Side-chain substitutions in a minibinder against a Bacteroidota carboxypeptidase-like regulatory domain

A phenylalanine projecting from a loop is the most distinctive residue of the site examined here, on a carboxypeptidase-like regulatory domain-containing protein from Bacteroidota. All structures and changes in binding were computed, and none was measured.

Target sequence: MNKLSITLILFLISIGNLYSQERMIKGRVIAENLEILPFASIMVNDTIEVGKPDVNGYFQINVPVSEQKIIFICVGFEVTHLSLDEKCNEVEVIMMDAVTYDFITLKRVDKLRKKRFNNLSKLHKEAFKKGIFKTDKACYKQEFIPYYKKK

Starting minibinder of 67 residues: GRIFSFRRFEIYEQQLEEVVQAIIEEAKDGSNDETKEALEKQAERMADKFFEEFEEMQDLAIEERNN

The two are predicted to dock like this:
């Protein structure tokens, strides 16, 4: 491999990096009681923090265009998993409180969690009516991750 | 599993440090006792929730092993 070929490869790699595409996602993070959550962490690939909300719960992050999953983590709240496509760039999210359940099975815990999960769309509309959110419906899909594993 | 749970509690610790830093910054500005007091209450709730959630995760892991 001669020096010209190596130089061309390095140049092409440099051009590829300049044309790497990211997209901006913005939105707001609140709790089930509609309080602002400014100390959340916004993650991609389960390990990479890409941003956090400001004191008013607003955030703006840049992610690769191909990224379709983002995670919200905040002490006291359940880890929130969102699936979205490239058309979903306004992410207004309600994080579920990490409720402590004593003396019941994981199956029962998941049943109680699922009821609260199913109520999130109603809370989203309530946040919109109160002017906290800009839209009455999420463009993302929030995933329900059970604690109970049948296998 | 366990690695994800450990990473999560590392993030929680960083969040607790961030609220403490916000309290320090507000105290340096000397501008608003209500804001500082709200941050202090939030820091206390976050610390309490950190330990409560850690215990809940351990209890849930024990129950899962029994199935």
């Amino acid at each position: 491999m001669n020096k010209l070929s190596i130089t061309l490869i390095l140049f092409l790699i440099s051009i590829g990096n300049l044309y790497s595409q990211e997209r901006m996602i913005k939105g707001r993070v609140i709790a089930e009681n509609l309080e602002i959550l400014p100390f959340a962490s916004i993650m991609v690939n389960d390990t990479i923090e890409v941003g956090k909300p400001d004191v008013n719960g607003y955030f703006q992050i840049n992610v690769p265009v191909s990224e379709q999953k983002i995670i919200f983590i905040c002490v006291g709240f359940e880890v929130t998993h969102l699936s979205l496509d490239e058309k979903c760039n306004e992410v207004e999210v309600i994080m579920m409180d990490a409720v402590t359940y004593d003396f019941i099975t994981l199956k029962r815990v998941d049943k109680l969690r699922k009821k609260r999960f199913n109520n999130l769309s109603k809370l989203h509309k309530e946040a919109f009516k109160k002017g906290i959110f800009k839209t009455d419906k999420a463009c993302y899909k929030q995933e329900f991750i059970p604690y109970y594993k049948k296998k | 599993g366990r690695i994800f749970s450990f990473r999560r509690f590392e993030i929680y610790e960083q969040q607790l440090e961030e609220v403490v830093q916000a309290i320090i910054e507000e105290a340096k500005d000397g501008s608003n006792d209500e804001t500082k007091e709200a941050l202090e209450k939030q820091a206390e709730r976050m610390a309490d929730k950190f330990f409560e959630e850690f215990e809940e995760m351990q209890d849930l892991a024990i129950e899962e092993r029994n199935n």

In the starting model, two binder helices surrounded that residue, target Phe39, and covered the neighbouring stretch from Ile73 to Gly76. Each step made substitutions in the best binder so far, termed the reference, and was judged against it.

(1) Met46→Gln replaced a second-helix residue that lay against target Phe39 and Val75. The substitution appeared to have little effect on predicted binding. Gln46 kept only Val75, and the pose shifted, costing some first-helix contacts but pairing binder Lys41 with target Glu35. Gains and losses may have cancelled, and the reference was unchanged.

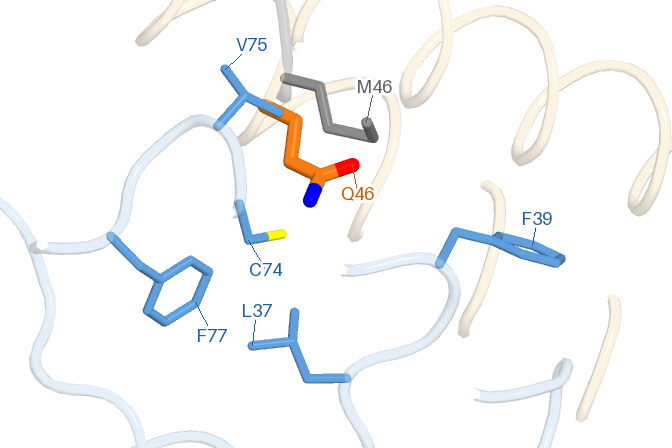
Met46→Gln near target Phe39 and Val75, with the old side chain gray, the new one orange and target residues blue. Only one of the repeated predictions is pictured each time, with dashes for its possible hydrogen bonds; some don't hold up in repeat predictions, and the text doesn't count them.

(2) Tyr12→Asp/Glu44→Ala/Glu53→Lys altered both helices. Tyr12 had covered target Ile73, Cys74 and Val75, Glu44 had no steady partner, and Glu53 grazed target Gly76, Phe77 and Ala98. The variant was predicted to bind worse and was discarded. It could not be placed reliably; a carboxylate facing a hydrophobic patch is a plausible cause, although Asp12 was not tested alone.

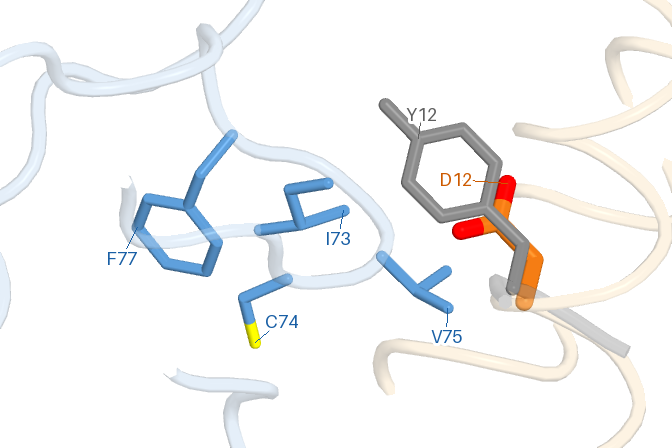
Tyr12→Asp beside target Ile73, Cys74 and Val75.

(3) Glu53→Trp changed only the second-helix residue that skimmed target Gly76, Phe77 and Ala98. Under this substitution the modelled interface became far stronger, and the variant became the reference. Trp53 made no steady contact, though binder Arg2 now reached target Tyr147. The contacts do not explain so large a gain.

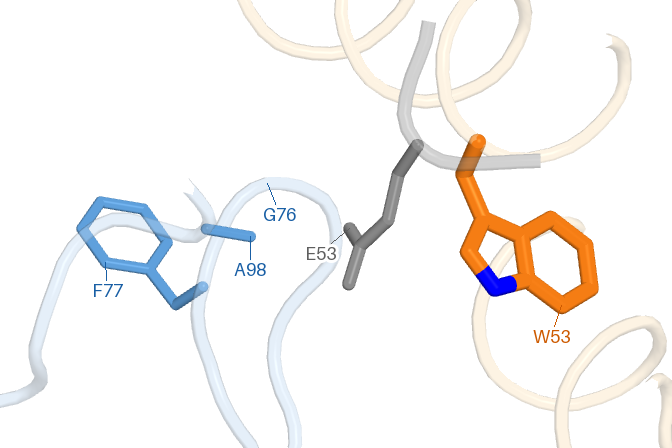
Glu53→Trp with target Gly76, Phe77 and Ala98.

(4) Gln15→Leu removed a first-helix amide that hydrogen-bonded to target Ser41 and the backbone of Phe39, Ile73 and Val75. Its introduction brought a steep decline in predicted binding, and Gln15 stayed. No reliable pose emerged, probably because a leucine side chain cannot satisfy the polar groups it would cover.

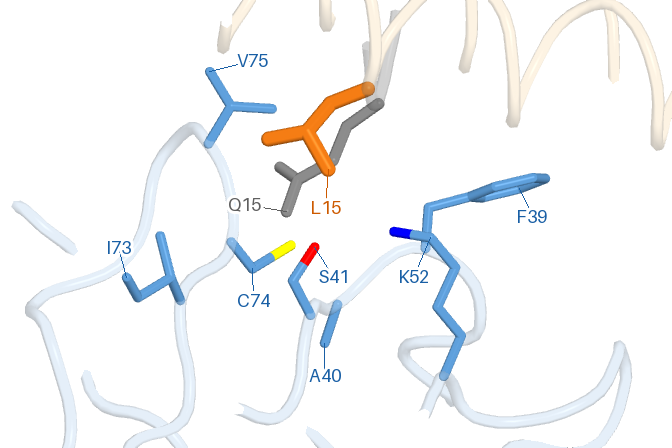
Gln15→Leu, laid onto the earlier pose, among target Phe39, Ser41, Ile73 and Val75.

(5) Arg8→Thr/Ile11→Leu/Leu39→Ala replaced residues that, respectively, brushed target Ile73 and Val79, rested on Ile73, and met Phe39. Together the substitutions appeared to impair predicted binding severely and were dropped. The variant had no dependable placement. Poorer hydrophobic packing on both helices may be responsible, but the three effects could not be separated.

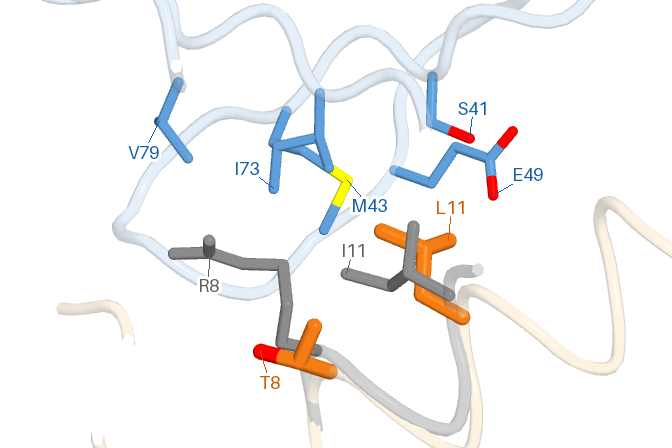
Arg8→Thr/Ile11→Leu near target Met43, Ile73 and Val79.

(6) Leu39→Lys/Gln42→Glu/Glu52→His altered the second helix, where Leu39 and Gln42 flanked target Phe39 and Glu52 hydrogen-bonded to target Thr100. The variant was computed to bind far worse and was not kept. None of the new side chains held a steady contact. Charges beside the aromatic ring may have been costly to shield from water.

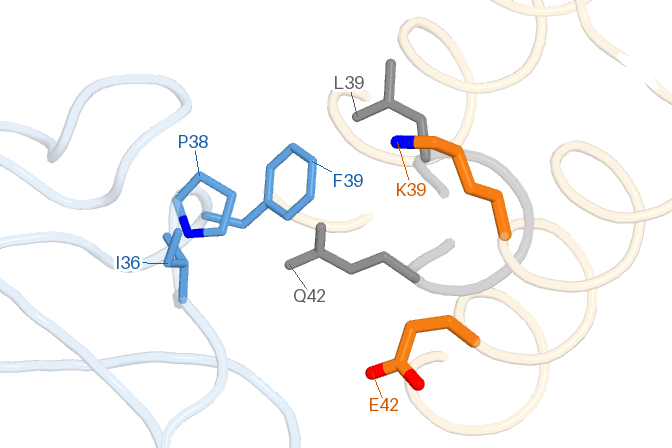
Leu39→Lys/Gln42→Glu beside target Ile36, Pro38 and Phe39.

(7) Glu52→Met removed the carboxylate that bonded to target Thr100. The modelled interface became neither clearly stronger nor weaker, and Glu52 remained. Methionine only grazed the threonine, suggesting that the hydrogen bond contributed little.

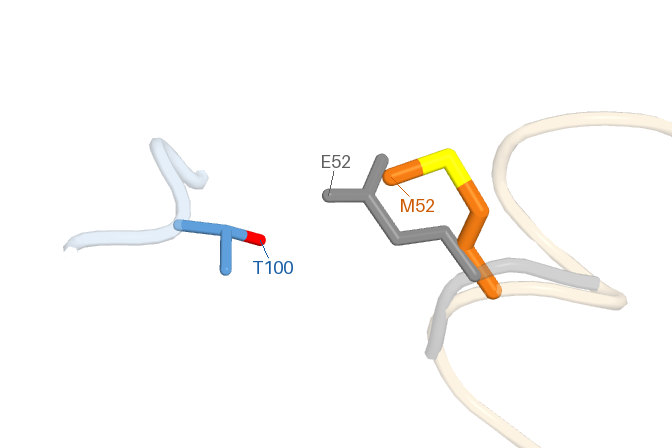
Glu52→Met next to target Thr100.

(8) Gln15→Asn shortened by one methylene the side chain bonded to target Ser41 and the backbone of Phe39, Ile73 and Val75. The result was an improvement in predicted binding and a new reference. Asn15 retained the bonds to Phe39 and Val75 and lay against target Cys74 and Val75. Binder Leu39 exchanged target Phe39 for Val55, binder Gln42 bonded to the backbone of target Ile36, and binder Arg45 formed a salt bridge with target Asp97. The shorter amide perhaps let the second helix settle more favourably.

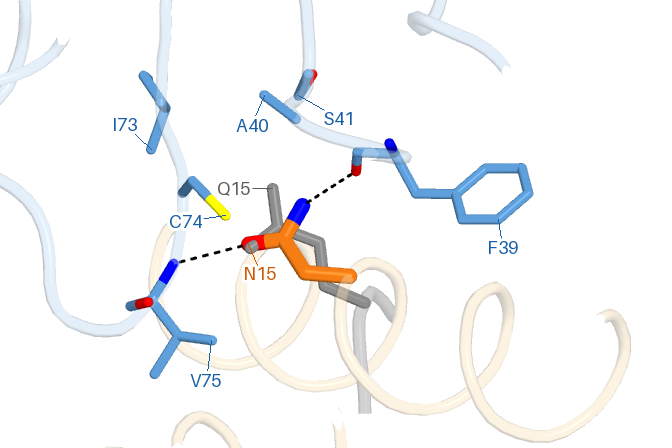
Gln15→Asn among target Phe39, Ser41, Cys74 and Val75.

(9) Glu18→Phe/Ala22→Arg/Lys49→Tyr enlarged three side chains. Glu18 had touched target Phe39 and formed a salt bridge with target Lys52, Ala22 also met Phe39, and Lys49 lay on target Gly76. The combination appeared to impair predicted binding greatly and was rejected. All three positions kept their neighbours, with Arg22 adding target Val55 and Tyr49 adding target Val75 and Ala98, but the salt bridge vanished. That loss, or crowding at position 22, may have outweighed the extra packing.

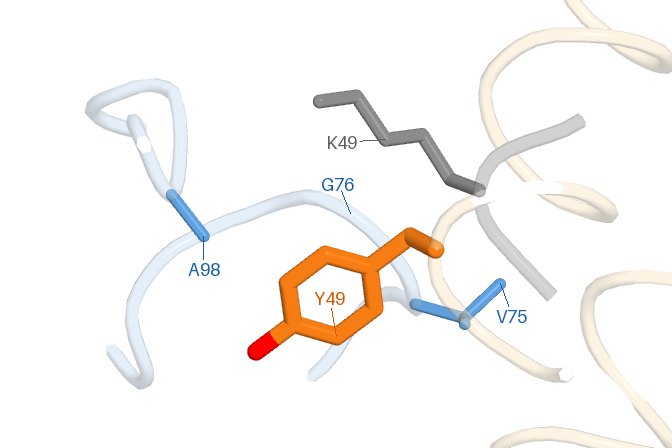
Lys49→Tyr with target Val75, Gly76 and Ala98.

(10) Met46→Gln recurred in a reference whose methionine touched only target Val75. The variant was predicted to bind about as well and was not adopted. Gln46 preserved that contact, apparently serving as well as methionine. Binder Lys49 gained a bond to the backbone of target Ala98, while binder Gln42 lost its bond to target Ile36.

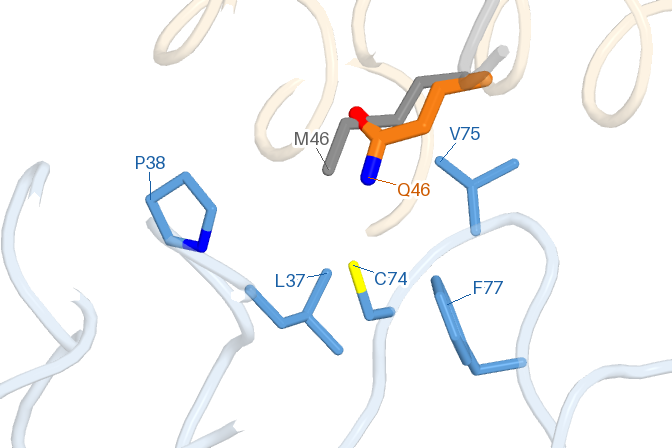
Met46→Gln near target Pro38, Val75 and Phe77.

(11) Ala22→Val added two methyl groups to a first-helix residue lying against target Phe39. Under this substitution the modelled interface became far weaker, so alanine was retained. Val22 still touched the ring, while binder Asn15 gained a bond to target Ser41 and lost its packing against Val75. These modest changes explain little, but a branched side chain may fit poorly here, and valine also favours helices less than alanine does.

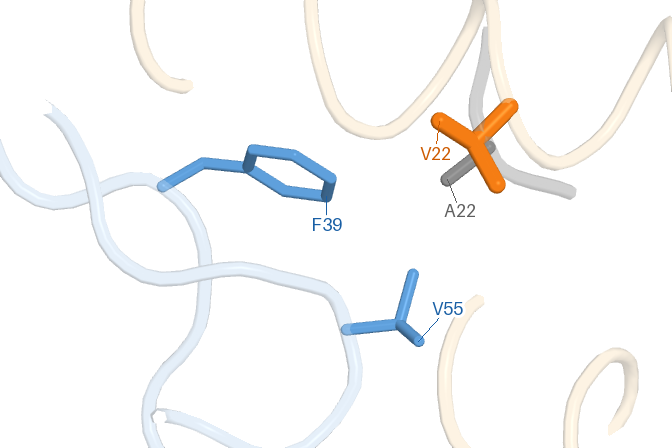
Ala22→Val beside target Phe39 and Val55.

(12) Glu26→Tyr replaced a first-helix residue with no steady target partner. Introducing it produced no appreciable shift in predicted binding, and the reference stood. Tyr26 reached target Val55 and binder Ile11 met target Met43, but this packing was presumably too peripheral to matter.

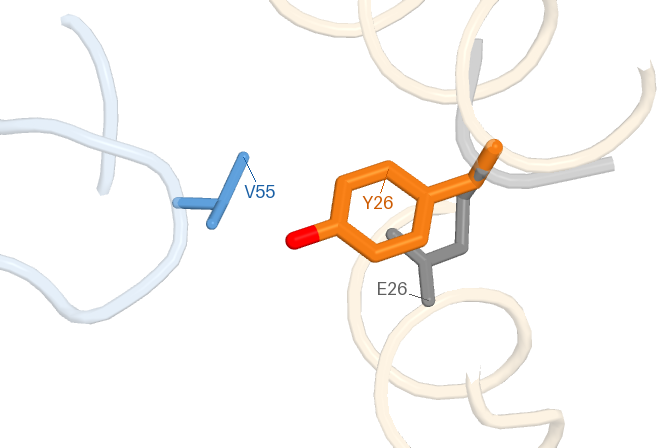
Glu26→Tyr next to target Val55.

(13) Arg45→Glu reversed the charge of a second-helix residue that leaned on target Phe77 and paired with target Asp97. It appeared to impair predicted binding sharply and was discarded. No trustworthy pose was obtained, and repulsion from Asp97 is a likely reason.

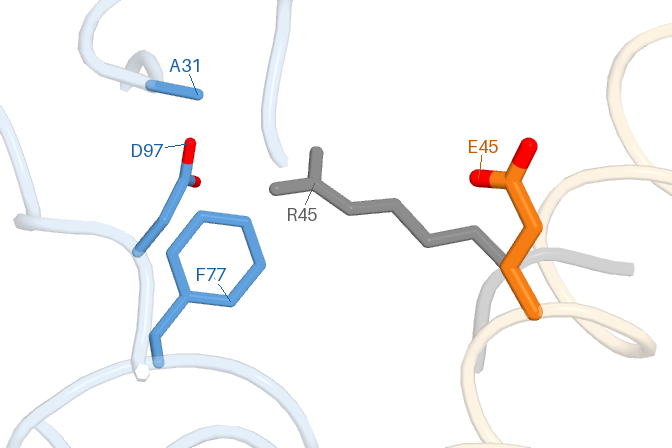
Arg45→Glu, laid onto the earlier pose, near target Phe77 and Asp97.

(14) Glu18→Asp/Ala38→His/Met46→Gln spanned both helices. Glu18 had engaged target Phe39 and Lys52, Ala38 had no steady contact, and Met46 touched target Val75. The variant was predicted to bind better and became the reference. Asp18 and Gln46 preserved the earlier contacts, including the salt bridge, while His38 lay against target Glu35 and Ile36 and bonded to the latter's backbone. Binder Gln42 moved its backbone bond to target Pro38. The histidine's contacts offer an attractive explanation, but no variant isolated them.

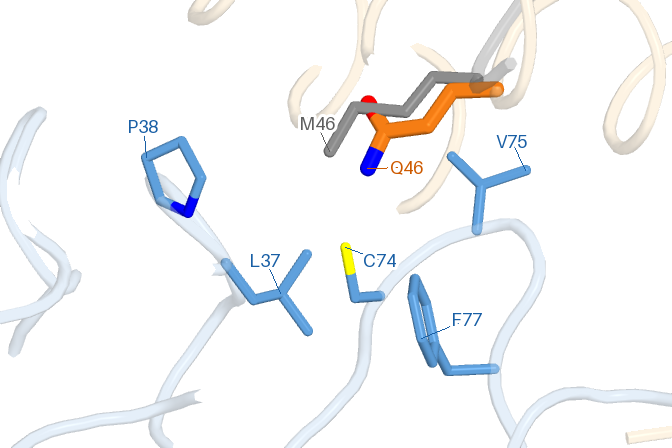
Met46→Gln among target Leu37, Pro38, Val75 and Phe77.

(15) Arg45→Tyr removed the binder's salt-bridge partner for target Asp97. The modelled interface became neither notably stronger nor weaker, and Arg45 stayed. Tyr45 rested on target Gly76 and Phe77 and bonded to the Gly76 backbone, which probably compensated. A positive charge thus seemed dispensable here, although a negative one had been poorly tolerated.

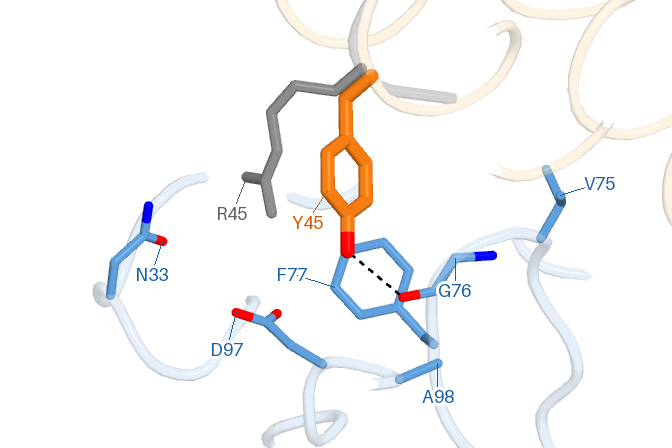
Arg45→Tyr with target Gly76, Phe77 and Asp97.

(16) Arg8→His/Gln42→Val/Gln46→Leu replaced an arginine that grazed target Ile73 and Val79, a glutamine bonded to the backbone of target Pro38, and another resting on target Val75. What followed was a large decline in predicted binding, and the reference was kept. The variant could not be positioned with confidence. Valine cannot supply the side-chain hydrogen bond at position 42, though the other substitutions may also have contributed.

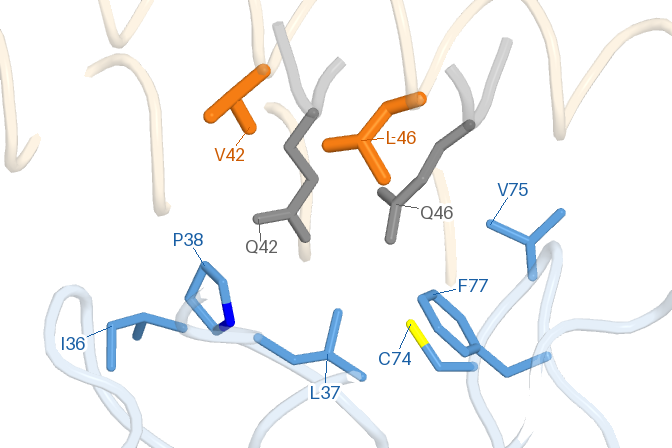
Gln42→Val/Gln46→Leu, laid onto the earlier pose, near target Ile36, Pro38 and Val75.

The best design was that of step 14, carrying Gln15→Asn/Glu18→Asp/Ala38→His/Met46→Gln/Glu53→Trp. Its interface was modelled with confidence, and it was predicted to bind far better than the starting minibinder.

Final sequence: GRIFSFRRFEIYEQNLEDVVQAIIEEAKDGSNDETKEHLEKQAERQADKFFEWFEEMQDLAIEERNN

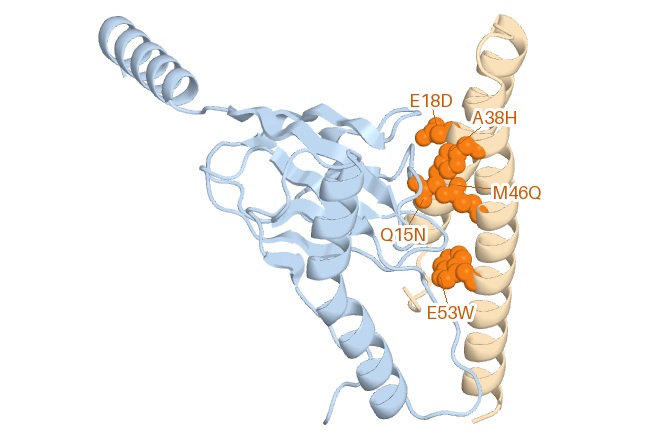
The final complex, with the target pale blue, the binder pale orange and side chains that differ from the start as orange spheres.

On the binder's first helix, the predictions favoured an amide at position 15, preferably asparagine, bonded to the backbone of target Phe39 and Val75. Around it, the best design kept Ile11 and Tyr12 on the target's hydrophobic surface of Met43, Ile73 and Val75, and an acid at position 18 opposite target Lys52, although these positions were varied only in combination. Against target Phe39, position 22 did best as a small alanine.

On the second helix, the favoured design offered hydrogen bonds from His38 and Gln42 to the target backbone at Ile36 and Pro38, with a hydrophobic Leu39 alongside. Position 45 accepted arginine or tyrosine, position 46 methionine or glutamine, and position 53 strongly preferred tryptophan to glutamate for reasons that remained unclear. The predictions argued most directly against leucine at binder position 15, valine at 22 and glutamate at 45, and more tentatively against charges at 12, 39 and 42.